Researcher: The target is glutathione peroxidase from the Telluria group: MNATTTPPPLPDRLSVDPKSPHHHLPVLQHDIGIKFNDKERLDVEEYCISEGWIKVAAGKSLDRKGRPMLIKLSGKVEAYYK

The starting design is a 73-residue minibinder: SKSKLDKEELEKIADIVDVMEENDSENFIEDLREQLKEFLEDIDDEIVELVLKYVKEGFSAESIYKALEKLFG

In silico complex, binder last:
């Protein structure tokens, strides 16, 4: 079976943060496209389709722990493999 | 700092406002208030409400940065 041509179903929620319970390497090893309100975004750190939000870094600002300041944007979310 | 807002705080406010322009929520202003308070721990409520007022009036994140810098910087 050639798994490289048939990636797993995209989850409802996905995070690029390795410490997140929503981090899924079998999915993340593929190129994933995200549309937010029908516009493609390249800067999505986490999404949730059912709840309708994405998290993106706000500029170069950092949170209290020195990590990127992630802002939740509510809207229509679509994910797909490229 | 002796001012109410240092440069790091000004940059955070502008970054939050800029990104939040794409938030598609019926409660946009309340969502923005919550994000400002989340990331600017001890921000004065007067400053938060002024930012919200400027956003409602259609000012850009850059214009808001400059206005706040003059008032509180």
């Amino acid at each position: 079976m050639n798994a490289t041509t048939t990636p797993p179903p995209l989850p409802d929620r996905l995070s690029v943060d390795p410490k997140s319970p929503h981090h899924h390497l079998p999915v993340l090893q593929h190129d994933i496209g995200i549309k937010f309100n029908d516009k493609e975004r390249l800067d999505v750190e986490e999404y949730c389709i059912s709840e309708g939000w994405i998290k993106v870094a706000a500029g170069k600002s950092l949170d209290r722990k020195g990590r990127p300041m992630l802002i939740k944007l509510s809207g229509k979310v679509e994910a797909y493999y490229k | 700092s002796k001012s109410k807002l240092d440069k790091e705080e000004l940059e955070k406010i502008a970054d939050i406002v800029d990104v939040m322009e794409e938030n598609d929520s019926e409660n946009f202003i309340e969502d923005l208030r919550e994000q400002l308070k989340e990331f600017l721990e001890d921000i004065d409520d007067e400053i938060v409400e002024l930012v919200l007022k400027y956003v409602k009036e259609g000012f850009s994140a850059e214009s808001i940065y400059k206005a706040l810098e003059k008032l509180f910087g």

Where do they meet?

Modeller: The structures are computed, and every effect on binding is a judgement drawn from those predictions, not a measurement. The binder lies against target strands and loops, where A58, M69, I71 and L73 form a hydrophobic patch. Its first helix covers this patch with K12, D15, I16, V19 and M20, and its second adds Q35 and F39. Around the edge, it makes hydrogen bonds to target S61 and S74 and salt bridges to target R41 and R64.

Researcher: The first step puts I16W and V19D into the binder. What do they do to affinity?

Modeller: They are predicted to reduce it sharply. Binder I16 sat against target M69 and I71, and binder V19 against target A58, I71 and L73. The variant cannot be placed reliably. A bulky ring and a buried charge could each disrupt this patch, so the blame is hard to divide. The starting design stays.

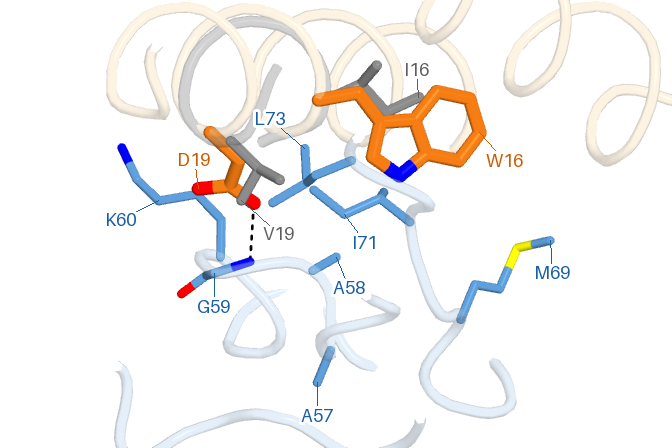
V19D and I16W near target A58, M69, I71 and L73, with old side chains gray, new ones orange and target residues blue. Here and below, any dashes link polar atoms that lie close in one sampled model; the text counts only contacts that most of the models share.

Researcher: Do V19M, E22Q and N23Q make a stronger binder, a weaker one, or no change?

Modeller: A weaker one, as modelled, and they are dropped. Besides altering V19, they replace binder E22, which paired with target R41, and N23, which touched target L73 and bonded to the S74 backbone. No dependable pose emerges, though longer side chains at 19 and 23 may crowd the interface.

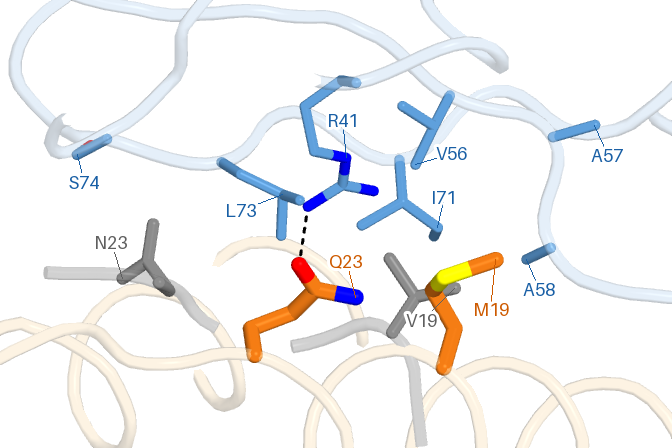
V19M and N23Q near target R41, A58, I71, L73 and S74.

Researcher: Does a variant with I16A, E38D and E41K retain less affinity than the start?

Modeller: Yes, it is predicted to retain less, so the start stands. Its placement is uncertain, leaving only inference. Alanine may be too short to cover target M69 and I71, and lysine puts a positive charge where binder E41 paired with target R64. Binder E38 bonded to that arginine through its backbone, which aspartate could also do.

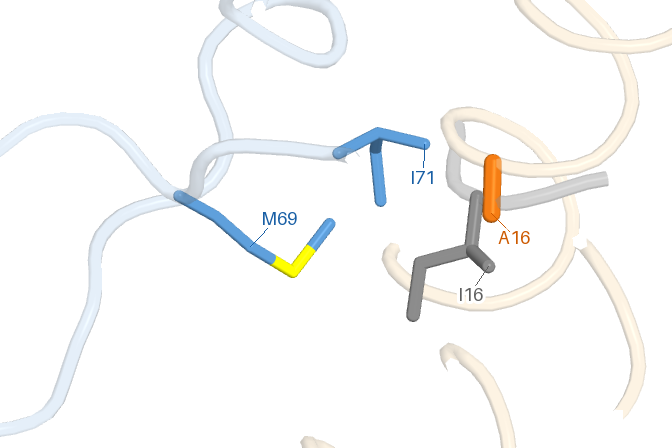
I16A beside target M69 and I71.

Researcher: Verdict on E22I?

Modeller: Neutral in the prediction, and not kept. The salt bridge to target R41 goes, as do the bonds from binder N23 and D24 to target S74. Meanwhile binder D31 finds the S74 backbone, and binder D15 and M20 gain packing against target S61 and L73, respectively. These changes may cancel out.

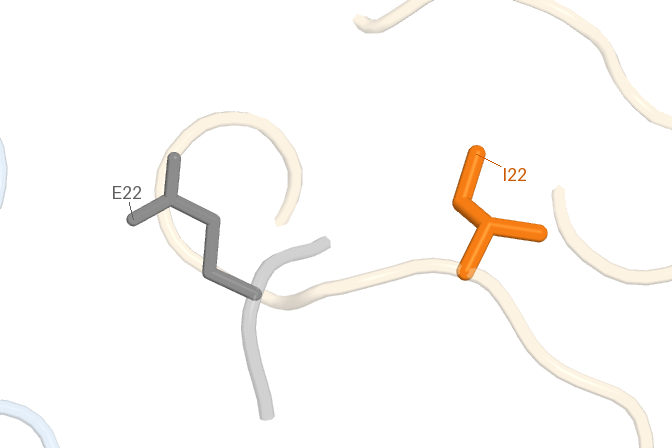
E22I, with the old binder laid onto the new pose.

Researcher: Do M20T, F39N and A67K push affinity up or down?

Modeller: Up, by prediction, making this the best design so far. Binder residue 20 shifts from target I71 to L73. Binder F39 touched target D63, M69 and I71, whereas the smaller, polar asparagine keeps only M69. Position 67 makes no lasting contact either way. Binder V19 loses target L73 and binder D24 loses its bond to target S74, but binder D31 now bonds to both the backbone and side chain of that serine. The smaller residues may let the helices settle differently, though no single substitution can take the credit.

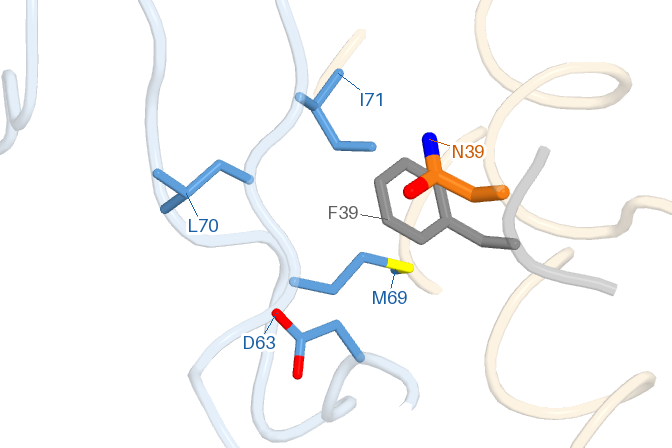
F39N near target D63, M69, L70 and I71.

Researcher: On that new design, what do S25P and E34D do to affinity?

Modeller: They greatly reduce predicted affinity and are discarded. Binder S25 only grazed target N37 and S74, and binder E34 grazed target K72, so the old contacts hardly explain it. The variant has no trustworthy pose. Proline restricts the backbone and removes its amide hydrogen, which might distort the binder's loop.

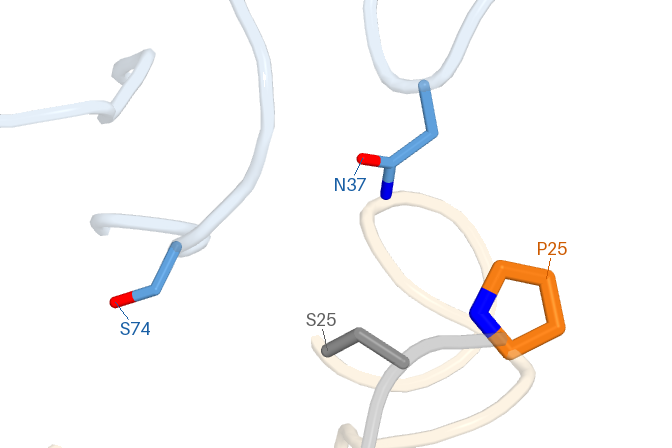
S25P near target N37 and S74, with the variant laid onto the earlier design's pose.

Researcher: How would you class Q35N: stronger, weaker or unchanged?

Modeller: Stronger, as computed, and it carries forward. Glutamine lay against target I71 and K72 and bonded to the K72 backbone. Asparagine, one carbon shorter, keeps that bond and the I71 contact, although binder I16 loses touch with I71. This substitution stands alone, so the gain is its own. Perhaps the shorter amide gives up less freedom to make the same bond.

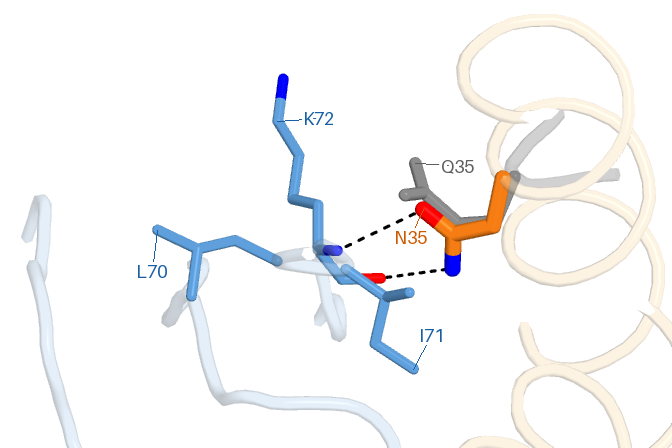
Q35N beside target L70, I71 and K72.

Researcher: Does K37Y leave less affinity than the best design so far?

Modeller: No, about the same is expected, so lysine stays. Neither side chain engages the target steadily from this spot on the second helix. Binder I16 regains target I71, with no evident benefit.

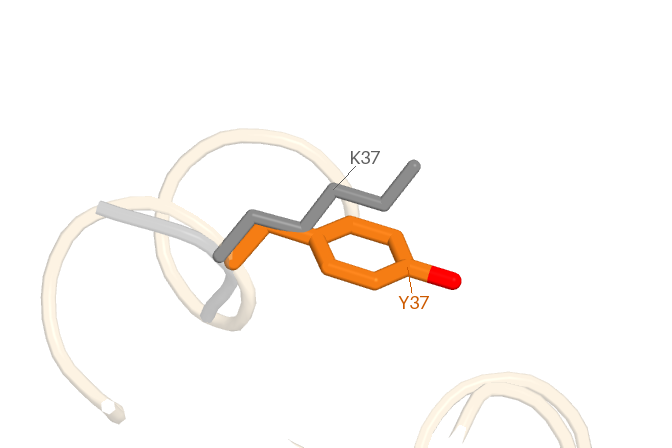
K37Y on the binder.

Researcher: What is the call on E11D with N23A?

Modeller: Beneficial in the prediction, and both are kept. Binder N23, in the loop, touched target F36 and L73 and bonded to target N37 and the S74 backbone. Alanine keeps only L73, while binder residue 11 skims target S61 before and after. Losing hydrogen bonds does not explain a gain. Possibly they barely repaid the cost of taking a polar group out of water.

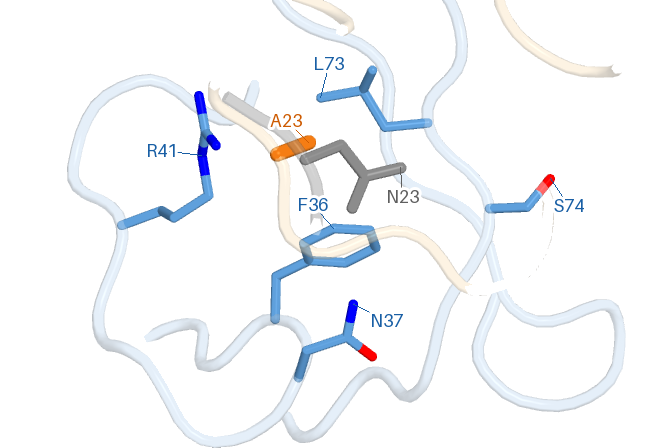
N23A near target F36, N37, L73 and S74.

Researcher: Which way do K4H, V51T and K66R move affinity?

Modeller: Neither way, the prediction suggests, and they are left out. They lie in an early loop and the third and fourth helices of the binder, with no sustained target contact before or after.

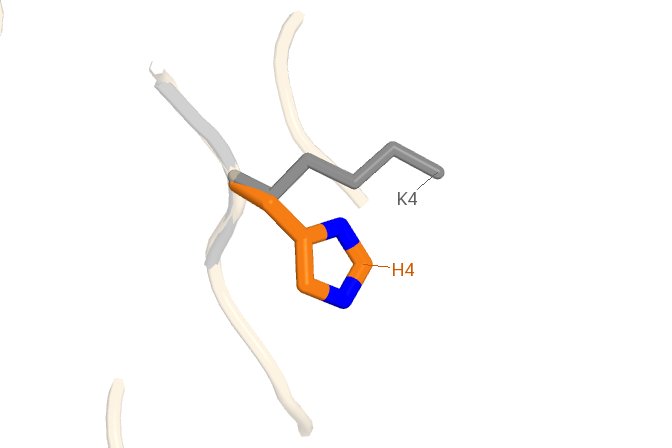
K4H on the binder.

Researcher: What happens to affinity with A23R, E26Q and E41L?

Modeller: It is predicted to fall, so none is adopted. Arginine loses the contact that binder A23 made with target L73, and leucine loses the salt bridge to target R64. Binder residue 26 stays unengaged. A long, charged side chain may fit poorly where a methyl group sufficed, but this step cannot separate the two losses.

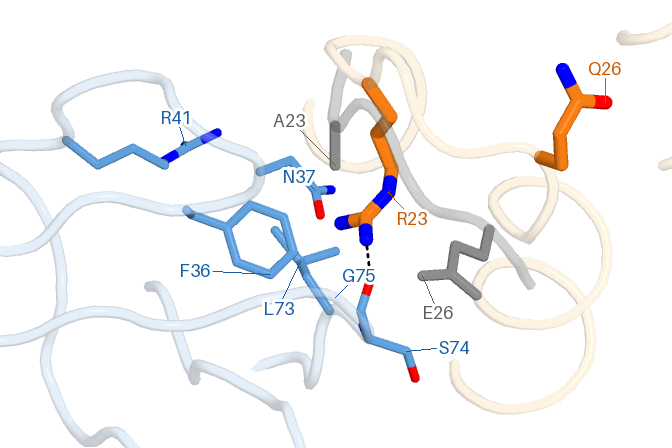
A23R and E26Q with target F36, N37, R41, L73 and S74.

Researcher: Stronger, weaker or no change for K12M with E34A?

Modeller: Weaker, as modelled, and both are dropped. Methionine rests on target M69 as lysine did, and binder residue 34 has no stable contact in either form. Binder N39 even gains a bond to the backbone of target L70. The contacts leave this decline unexplained.

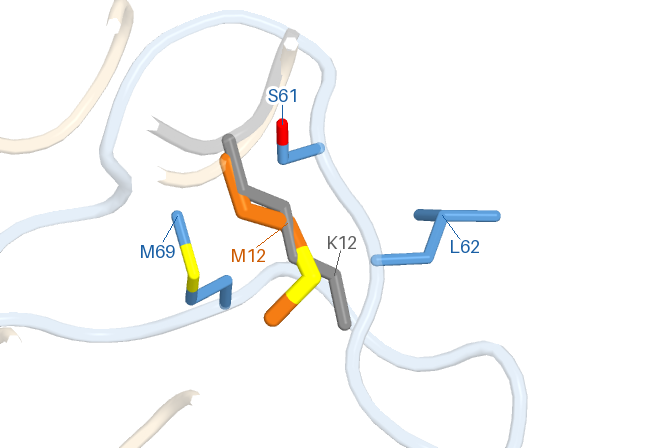
K12M near target S61, L62 and M69.

Researcher: Does the variant with V19W and N39I hold less affinity than the best design so far?

Modeller: Yes, far less by prediction, and it is set aside. Binder V19 fitted against target A58 and I71, and binder N39 against target M69. Now no convincing arrangement appears. Tryptophan may be too large for the valine's space. Aspartate and methionine at 19 also appeared in losing variants, though always alongside other substitutions.

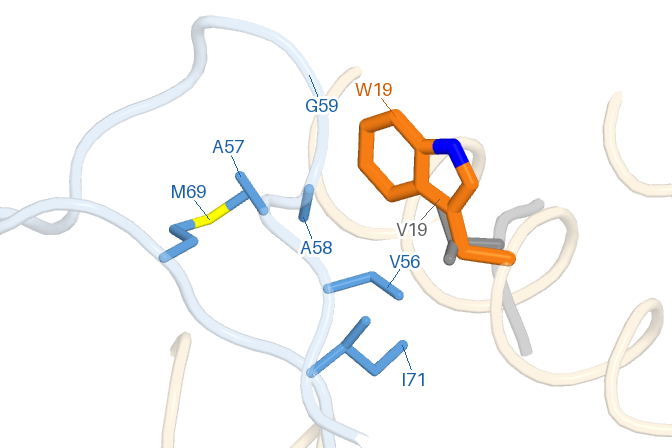
V19W among target V56, A58, M69 and I71.

Researcher: Your verdict on D24Q and E41I?

Modeller: Neutral, as computed, so neither is taken up. Binder residue 24 brushes target N37 in both forms. Isoleucine at 41 trades the salt bridge with target R64 for packing against it, which suggests that this charge pair is dispensable.

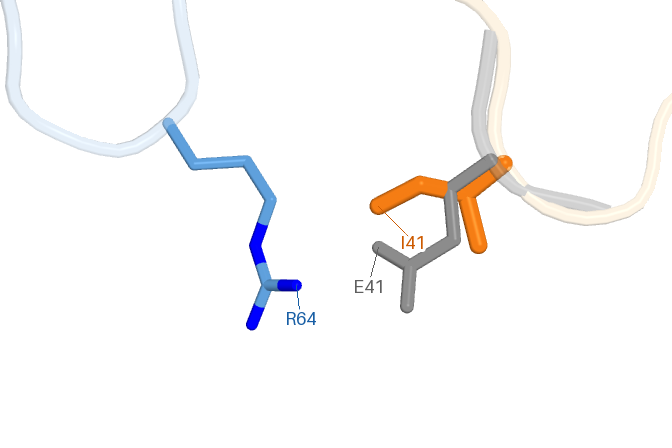
E41I beside target R64.

Researcher: Do E8K and E26V send affinity up or down?

Modeller: In neither direction, it seems from the prediction, and the design stays as it is. Binder E8 had only a glancing contact with target L62, which lysine loses, and binder residue 26 has no steady partner either way. There was probably little to lose.

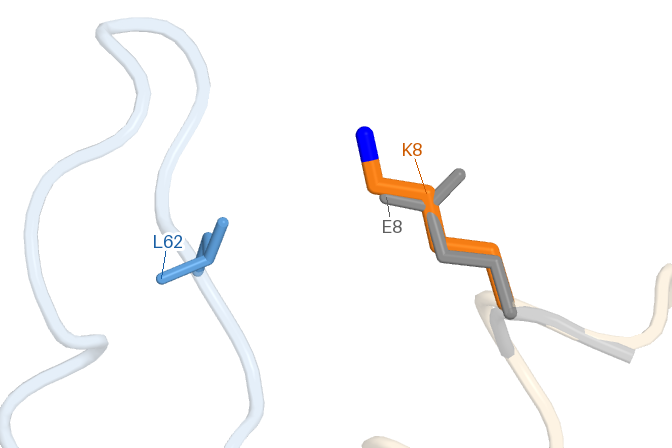
E8K near target L62.

Researcher: What do A23S and D31H do to affinity?

Modeller: They cut predicted affinity steeply and are rejected. Binder D31 touched target L73 and S74 and bonded to the serine's backbone and side chain. Histidine still touches S74 but makes neither bond. Serine at 23 scarcely reaches target L73, binder T20 loses it, and binder S25 loses its bond to target S74, although binder I16 regains target I71. The polar network around S74 seems to unravel, with either substitution possibly contributing.

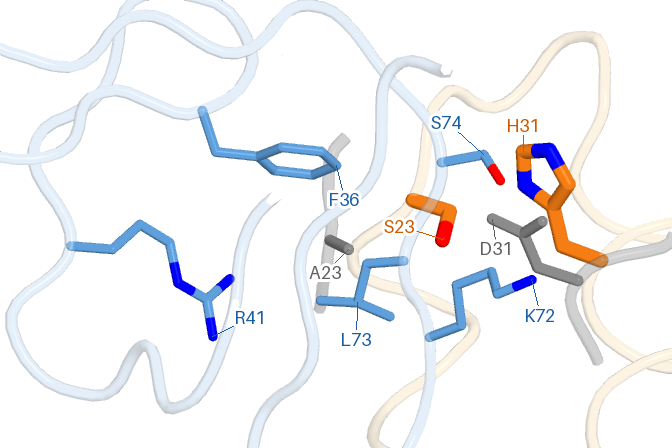
D31H and A23S near target F36, K72, L73 and S74.

Researcher: Where do T20I and N27H belong: stronger, weaker or unchanged?

Modeller: Stronger in the prediction, and both carry forward. Binder residue 20 moves from target L73 to I71, while binder I16 regains I71 and binder V19 regains L73. Histidine at 27 gives up a faint contact with target S74. Isoleucine is branched like threonine but nonpolar, and may complete the first helix's hydrophobic face, though its effect is not isolated.

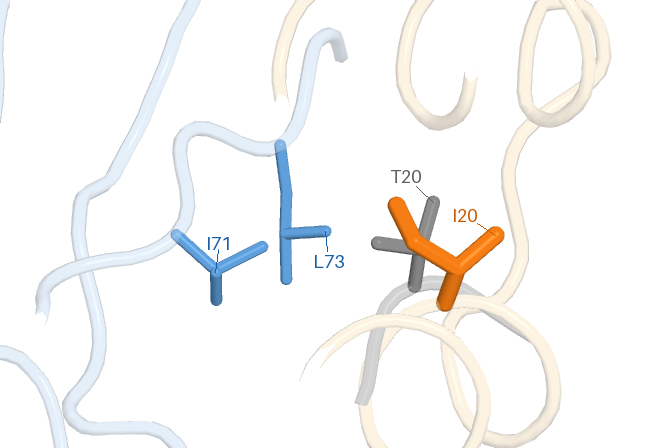
T20I beside target I71 and L73.

Researcher: Does E38D retain less affinity than that design?

Modeller: No, its predicted affinity is about the same, and glutamate stays. Neither side chain holds a target contact here. This hints that E38D was not the trouble when combined with I16A and E41K, although the surrounding design has since changed.

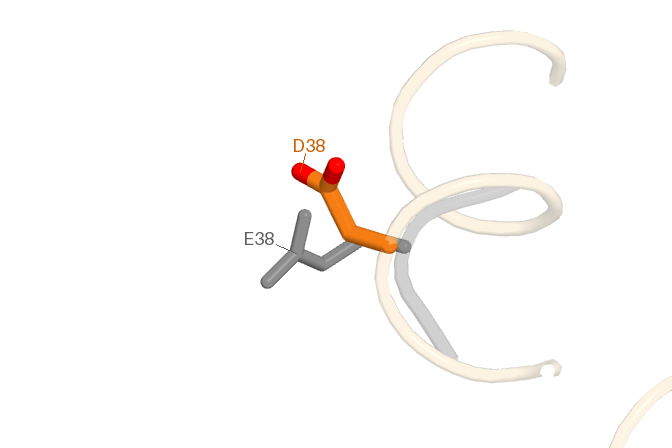
E38D on the binder.

Researcher: Which design comes out best overall?

Modeller: The one carrying E11D, M20I, N23A, N27H, Q35N, F39N and A67K relative to the start. Its interface is confidently modelled, and it is predicted to bind far better than the starting design. Its sequence is: SKSKLDKEELDKIADIVDVIEEADSEHFIEDLRENLKENLEDIDDEIVELVLKYVKEGFSAESIYKKLEKLFG

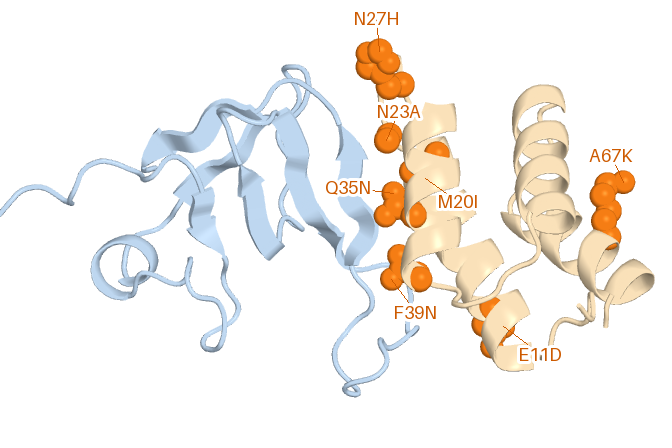
The whole final complex, with the target pale blue, the binder pale orange and side chains that differ from the start as orange spheres.

Researcher: So what does this target want from a binder?

Modeller: The predictions favor a hydrophobic face of moderate size over target A58, M69, I71 and L73. Binder I16, V19 and I20 supply branched nonpolar side chains, with K12 resting on target M69 and a small alanine at 23 on target L73.

Around that face, they favor short polar side chains that can bond to the target's backbone. Binder D15 pairs with target S61, binder S25 and D31 with target S74, and binder N35 with target K72. Shortening residue 35 is the only gain traced to a single substitution. Asparagine suffices at binder position 39, and binder D24 reaches target N37 and K39, though it appears replaceable.

They disfavor variants that resize or charge binder positions 16 and 19, lengthen 23, put proline at 25 or remove the aspartate at 31, as well as the pairing of K12M with E34A. All these warnings come from combined substitutions. The salt bridges to target R41 and R64 look negotiable, and changes confined to positions outside the interface make little predicted difference.